A site made mostly of β-strands, with charged side chains lying among hydrophobic ones, poses a mixed problem: a binder has to cover the nonpolar surface while giving nearby charges suitable partners. Here the target is a bacterial repeat domain-containing protein and the binder is a nanobody. Every structure is predicted, and every statement about binding is inferred from those predictions, not measured.

Target sequence: MVLAALLVIVASAACDNGPMEAGERGHDESGEESNASLTKTDVFDQTRGGARLILRWNETEQAFVGTAENVTSGVIRRVRVEVHLSNGTELGPTTPTDLASGESMPVRLDARGQVFDRWSAHAEVG

Starting nanobody: EVQLVESGGGLVQAGGSLRLSCVASGIIKSRDIMAWYRQPPGNERDWVATITTTSTTYADSVKGRFTVSRDNAKNTLYLQMNSLEPEDTATYYCWDLYDDIWGQGTLVTVSS

This is the structural model for those sequences.
């Protein structure tokens, strides 16, 4: 019973394919997909450095639209937003903006003319 | 099916006031973030205001004159428009972020 599990492990598909010569740029596909995981119907909603970014693709506006909010009790300086598209394009950053406690700012990043199917977003502070 | 229906548009004299309503119906993902946009005749749609669970934000051109509010019991978003100017003439739309849906619009005409 135990030895059978060992044989399955030694099937070794990974070591023969990966290092030698996949012959093609597998990492290109992986790199593109790993940088942009959301679809056009997904909503990004994450807090980083005290700034909560909520952002989505707006089909009518051909843009990413949402808000960034300071959810802390202090001032957050230089809040700015970037979007990474699956086609390799980066949008932004938005103009760095200071946010007082509880303050929100609108976020818009135009993507008219871009062809993509996945995206990710990133809020930076400081 | 989620639907947004705007109402309350009409003809108003400059300096006047008008309140728009946006009633949401159907099962929605979230109404936490909603916005008002407007489209002047022959122009692109412009952002007017956004409401979140904790805050409101406004375009500079309407700040101090327009106020967004909501009545969760009635599933209604409001836009109170004061000190209206001819430049405020537009079709006004509400938008729901989580479902990415728009209403059909309501026309506001401000005469000088």
């Amino acid at each position: 019973m135990v030895l059978a599990a060992l044989l399955v492990i030694v099937a070794s598909a990974a070591c023969d394919n990966g290092p030698m010569e996949a012959g093609e740029r597998g990492h290109d596909e992986s790199g593109e997909e790993s940088n942009a995981s959301l679809t056009k119907t997904d909503v990004f909603d994450q807090t980083r450095g005290g700034a909560r970014l909520i952002l989505r693709w707006n089909e009518t506006e051909q843009a990413f639209v949402g808000t960034a909010e300071n959810v802390t009790s202090g001032v957050i300086r230089r809040v700015r937003v970037e979007v990474h598209l699956s086609n390799g394009t980066e949008l932004g950053p938005t103009t760095p903006t200071d946010l007082a406690s509880g303050e929100s700012m609108p976020v818009r990043l135009d993507a008219r003319g871009q062809v993509f199917d996945r995206w990710s977003a990133h809020a930076e502070v400081g | 099916e989620v639907q947004l229906v705007e109402s309350g548009g009409g003809l108003v004299q400059a300096g006047g006031s008008l309140r728009l309503s946006c009633v949401a119906s159907g099962i929605i993902k979230s109404r936490d973030i909603m916005a008002w946009y407007r489209q002047p005749p022959g122009n692109e749609r412009d952002w007017v205001a956004t409401i979140t669970t904790t805050s409101t934000t406004y375009a500079d051109s309407v700040k101090g004159r327009f106020t967004v509010s909501r009545d969760n019991a009635k599933n209604t978003l409001y836009l109170q428009m004061n000190s209206l100017e001819p430049e405020d003439t537009a079709t006004y739309y509400c938008w729901d972020l989580y479902d990415d849906i728009w209403g059909q619009g309501t026309l506001v005409t401000v005469s000088s």

Numbering is sequential along each chain and follows no antibody scheme. At the start, the binder's CDR3 gathers around target R56, its CDR2 meets target E69 and S104, and its framework reaches target T60 and P106. Each mutant is made from, and compared with, the best design so far, called the template. All changes are in the binder.

Y98W+D100V alters CDR3, where Y98 rests on target V43 and hydrogen-bonds to target D45 and, through the backbone, R56, while D100 forms a salt bridge with target R56. The mutant is a far poorer predicted binder, with no reliable docking. Losing the charge pair is a plausible cause, though the bulkier ring may contribute.

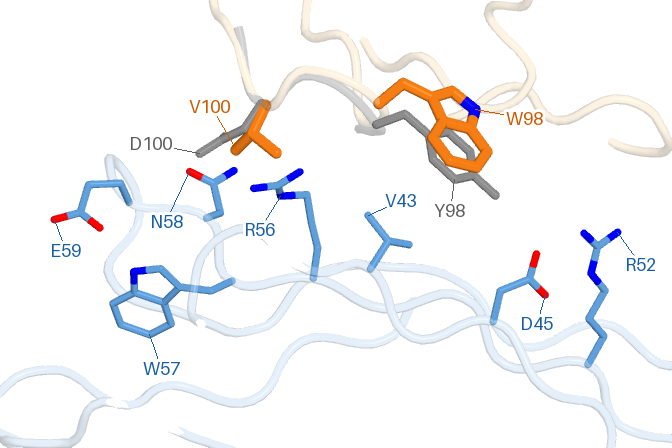
Y98W+D100V overlaid on the template's pose near target V43, D45 and R56, with old side chains gray, new ones orange and target residues blue. These views use one predicted model apiece and draw its polar contacts as dashes; the text follows the consensus of the predictions, so the two can differ.

S55D replaces a CDR2 serine that hydrogen-bonds to target S104. This is a better predicted binder and becomes the template. D55 keeps that bond, adds one to the backbone of S104 and packs against the residue, so the carboxylate probably holds this strand more fully than a hydroxyl does.

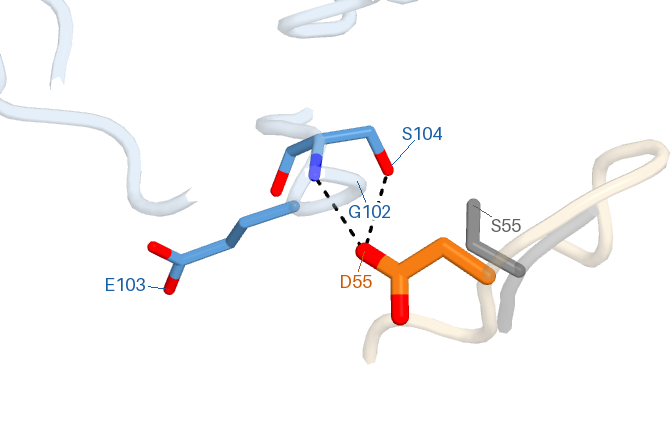
S55D beside target G102, E103 and S104.

T53R+Y98R introduces arginine at CDR2's T53, which has no steady contact, and at Y98, which touches target V43 and R56. The result is a poorer predicted binder. R53 finds no partner, while R98 pairs with target D45 and lies on I54 but approaches the like charge of target R52. Binder W102 also loses its hydrogen bond to target T60. Either change could be responsible.

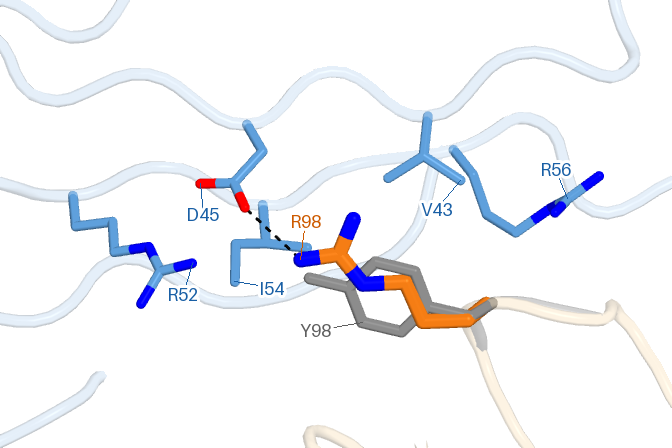
Y98R among target V43, D45, R52, I54 and R56.

D99Q neutralizes a CDR3 residue that only grazes target R56. It gives a poorer predicted binder. Q99 is just as peripheral, so the contacts do not explain the decline.

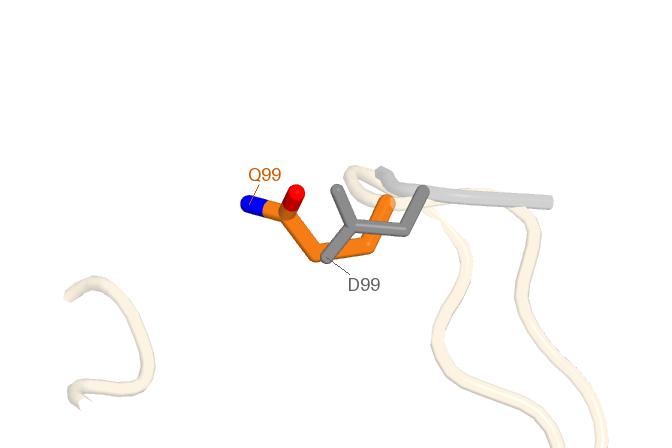
D99Q, with no target residue close enough to draw.

L97G removes a CDR3 side chain nestled among target V43, I54 and R56. The mutant is a much poorer predicted binder and cannot be placed with confidence. Glycine probably leaves a gap and loosens the backbone that hydrogen-bonds to target R56.

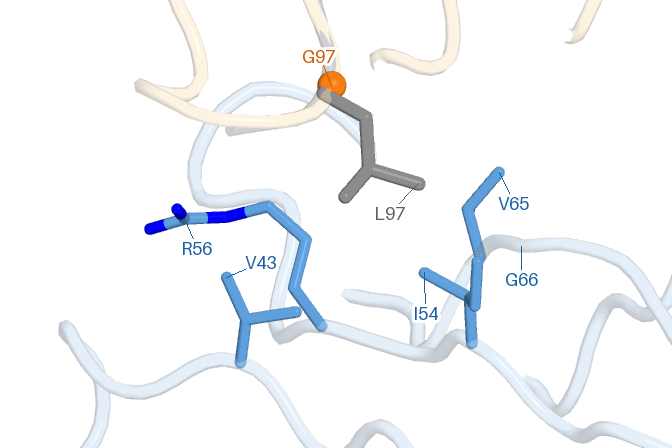
L97G overlaid on the template's pose near target V43, I54 and R56.

T56R+L97F enlarges that same leucine and adds charge at CDR2's T56, which has no lasting contact. A far poorer predicted binder results, with no settled pose. The rigid ring may not fit the leucine's space, although the arginine's effect cannot be separated out.

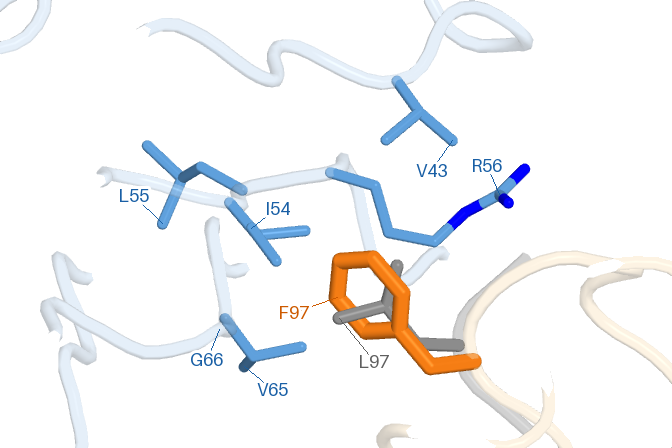
L97F near target V43, I54, R56 and V65.

T57W+Y98R changes CDR2's T57, which leans on target P106, along with Y98, which touches target V43 and R56. The pair makes a better predicted binder, and both changes enter the template. Binder W57 spreads across target T67, S104, M105 and P106, and R98 again pairs with target D45 near R52. Framework Y37 gains hydrogen bonds to target N58 and E61, while some contacts go, including binder T54's bond to target E69. Since R98 makes the same contacts in T53R+Y98R, broader packing at 57 is a likely contributor, though it is not isolated here.

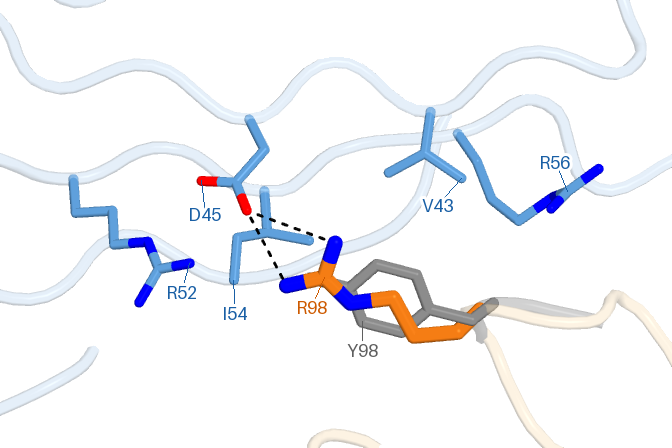
Y98R beside target D45, R52, I54 and R56.

D100P replaces the aspartate that packs and pairs with target R56. This mutant is a far poorer predicted binder, lacking a dependable pose. Proline cannot form the salt bridge and may also distort CDR3.

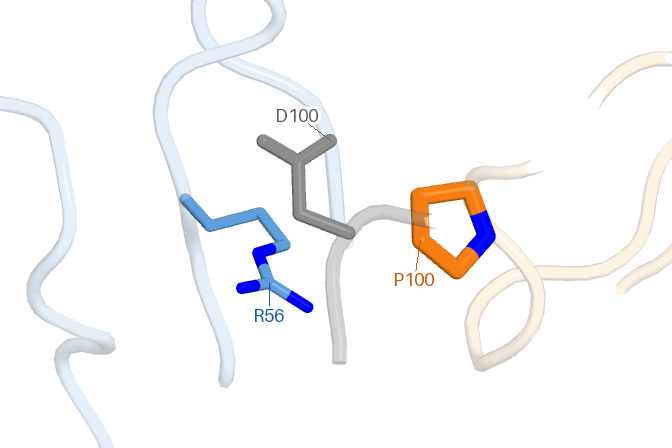
D100P beside target R56.

W95G+R98H changes CDR3's W95, which covers target R56, N58 and V65, and the arginine paired with target D45. It is a much poorer predicted binder, and its placement is uncertain. Glycine offers no ring, and histidine is shorter and mostly neutral, so both changes may cost contacts.

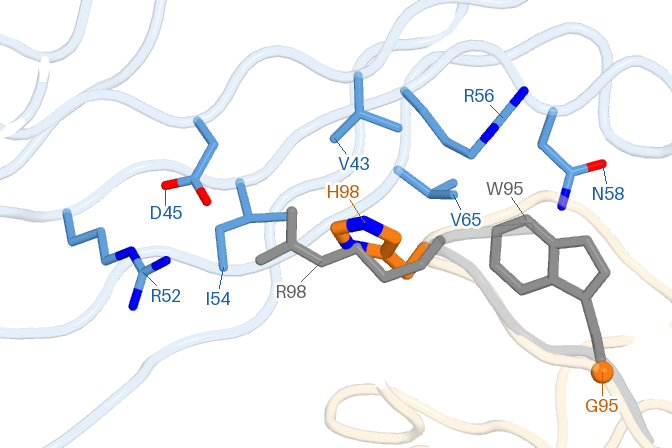
W95G+R98H overlaid on the template's pose near target D45, R56, N58 and V65.

D32I+D99P alters residues at the rim: CDR1's D32 brushes target I54, and D99 brushes target R56. The outcome is a far poorer predicted binder with no trustworthy pose. Such faint contacts do not account for this, but altered loop shape might.

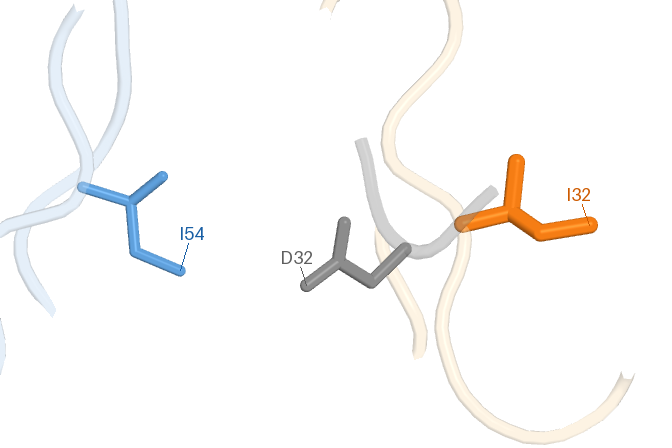
D32I overlaid on the template's pose near target I54.

W57F+W95Y puts smaller rings in place of the tryptophans lying over target T67 and S104 to P106, and over target R56, N58 and V65. The mutant is a much poorer predicted binder. F57 no longer reaches target T67, and Y95 trades its packing for a hydrogen bond to target N58, which binder Y37 stops bonding to. Reduced coverage at either position could explain the loss.

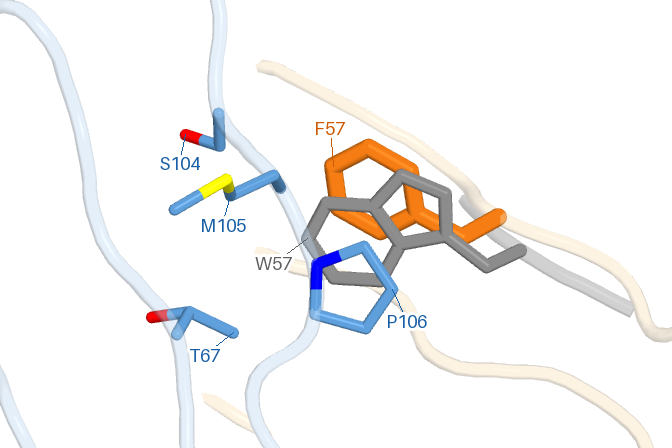
W57F against target T67, S104, M105 and P106.

R98S shortens the side chain that pairs with target D45 and lies on I54, close to R52. This change alone yields a far poorer predicted binder that fails to dock convincingly. Arginine's salt bridge and packing apparently outweigh any repulsion from target R52.

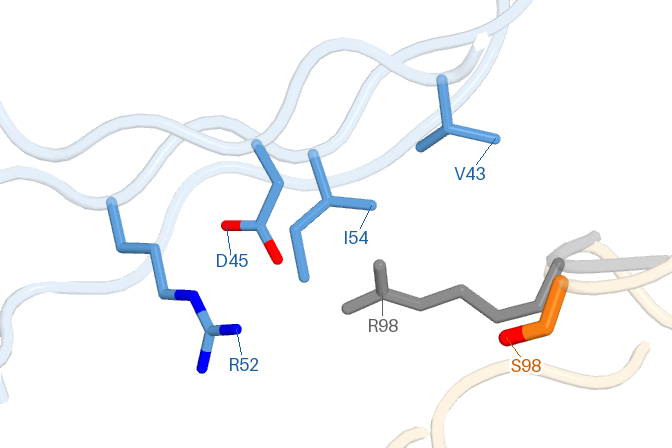
R98S overlaid on the template's pose near target D45, R52 and I54.

W57M+D99Q replaces the tryptophan covering target T67 and S104 to P106, and the aspartate skimming target R56. A better predicted binder emerges and becomes the template. M57 covers the same residues, and Q99 stays marginal. Binder W47 and T54 regain contact with target P106 and E69 respectively, while binder Y37 loses its hydrogen bonds and D55 keeps only its bond to the backbone of target S104. As D99Q alone is unfavorable on an earlier template, methionine's flexibility may be what helps, but the pair does not establish this.

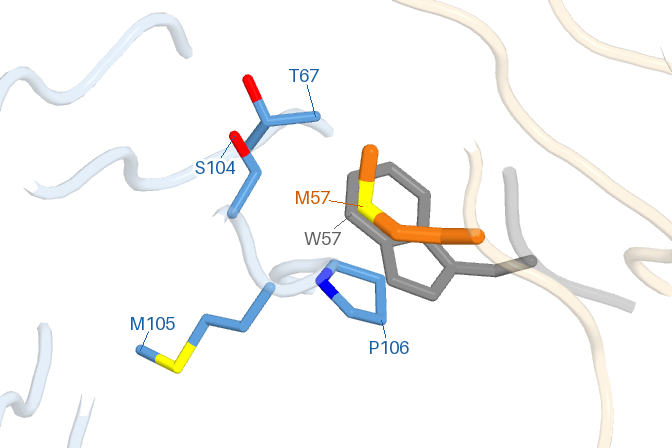
W57M against target T67, S104, M105 and P106.

L97M+R98K changes the leucine now resting on target R56 and the arginine paired with target D45. It produces a far poorer predicted binder. M97 reaches target I54, L55, R56 and G66, K98 keeps the salt bridge, and binder E44 pairs with target R112, although binder W102 stops packing against target T60. These contacts do not readily explain so large a drop.

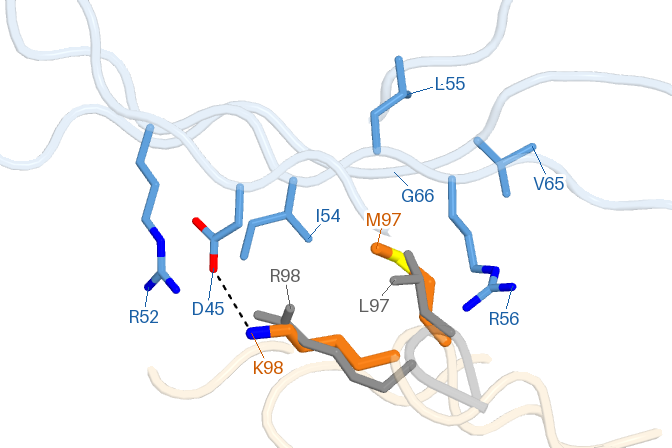
L97M+R98K near target D45, R52, I54 and R56.

D55I+W95K replaces the aspartate bonded to the backbone of target S104 and the tryptophan over target R56, N58 and V65. The mutant is a much poorer predicted binder, with no credible pose. Isoleucine's side chain cannot hydrogen-bond, and lysine would bring positive charge near target R56, so either may hurt.

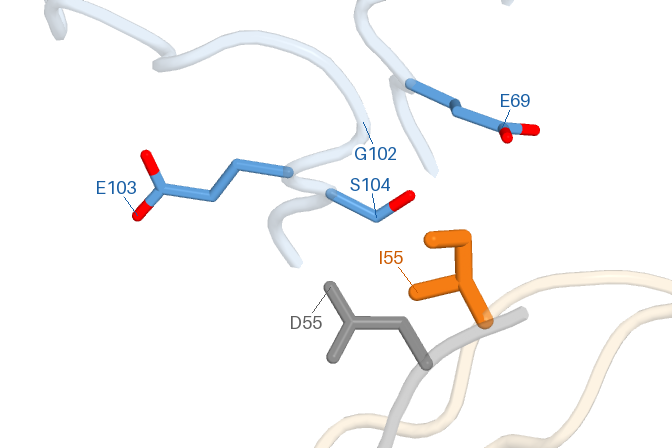
D55I near target E69, G102, E103 and S104.

M57T restores the original threonine where methionine spans target T67 and S104 to P106. This is a far poorer predicted binder. T57 touches only target P106, and binder D55 exchanges packing on target S104 for a hydrogen bond. Made alone, the change suggests that reach across this patch matters.

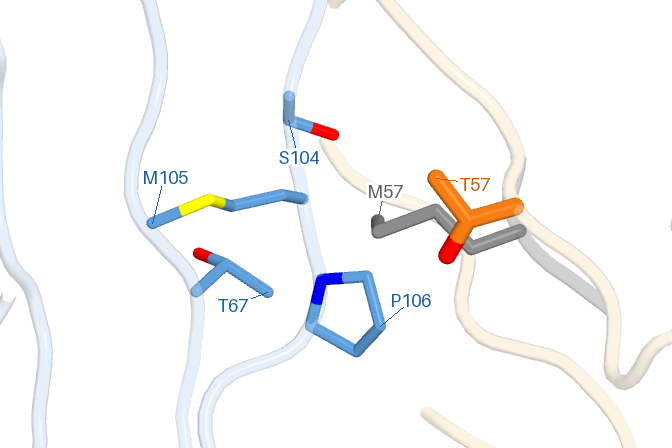
M57T beside target T67, S104, M105 and P106.

W95T+Q99I changes the tryptophan over target R56, N58 and V65 and the glutamine that scarcely meets R56. A much poorer predicted binder follows, without a clear docking position. Loss of the large ring would fit the other mutants at 95, though each carries a second change.

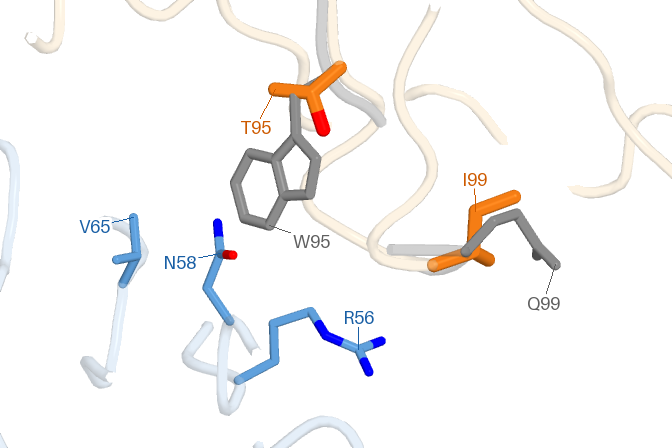
W95T+Q99I overlaid on the template's pose near target R56, N58 and V65.

The best design overall carries S55D+T57M+Y98R+D99Q. It is a far better predicted binder than the starting nanobody, and its interface is modelled with confidence.

Final sequence: EVQLVESGGGLVQAGGSLRLSCVASGIIKSRDIMAWYRQPPGNERDWVATITTTDTMYADSVKGRFTVSRDNAKNTLYLQMNSLEPEDTATYYCWDLRQDIWGQGTLVTVSS

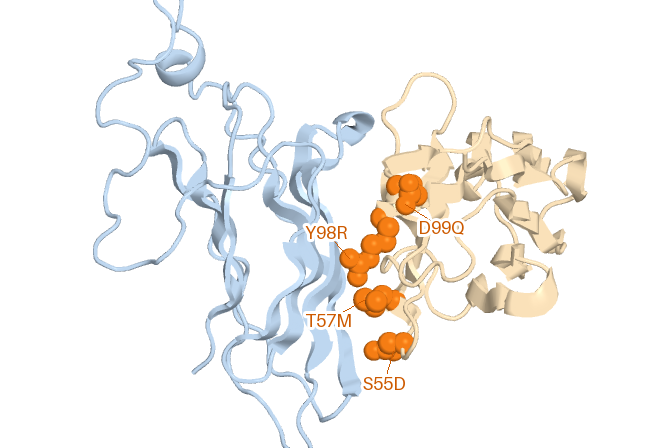
The final complex, with the target pale blue, the binder pale orange and side chains that differ from the start as orange spheres.

The predictions favor a binder whose CDR3 surrounds target R56, with tryptophan at 95, leucine at 97 and aspartate at 100, while arginine at 98 reaches target D45. In CDR2 they favor aspartate at 55, bonded to the backbone of target S104, and a long hydrophobic side chain at 57, such as methionine or tryptophan, covering target T67 and S104 to P106. They disfavor small residues at 57, 97 and 98, and proline at 100. On the evidence of paired changes only, they also disfavor replacing W95 or making seemingly conservative swaps at 97 and 98.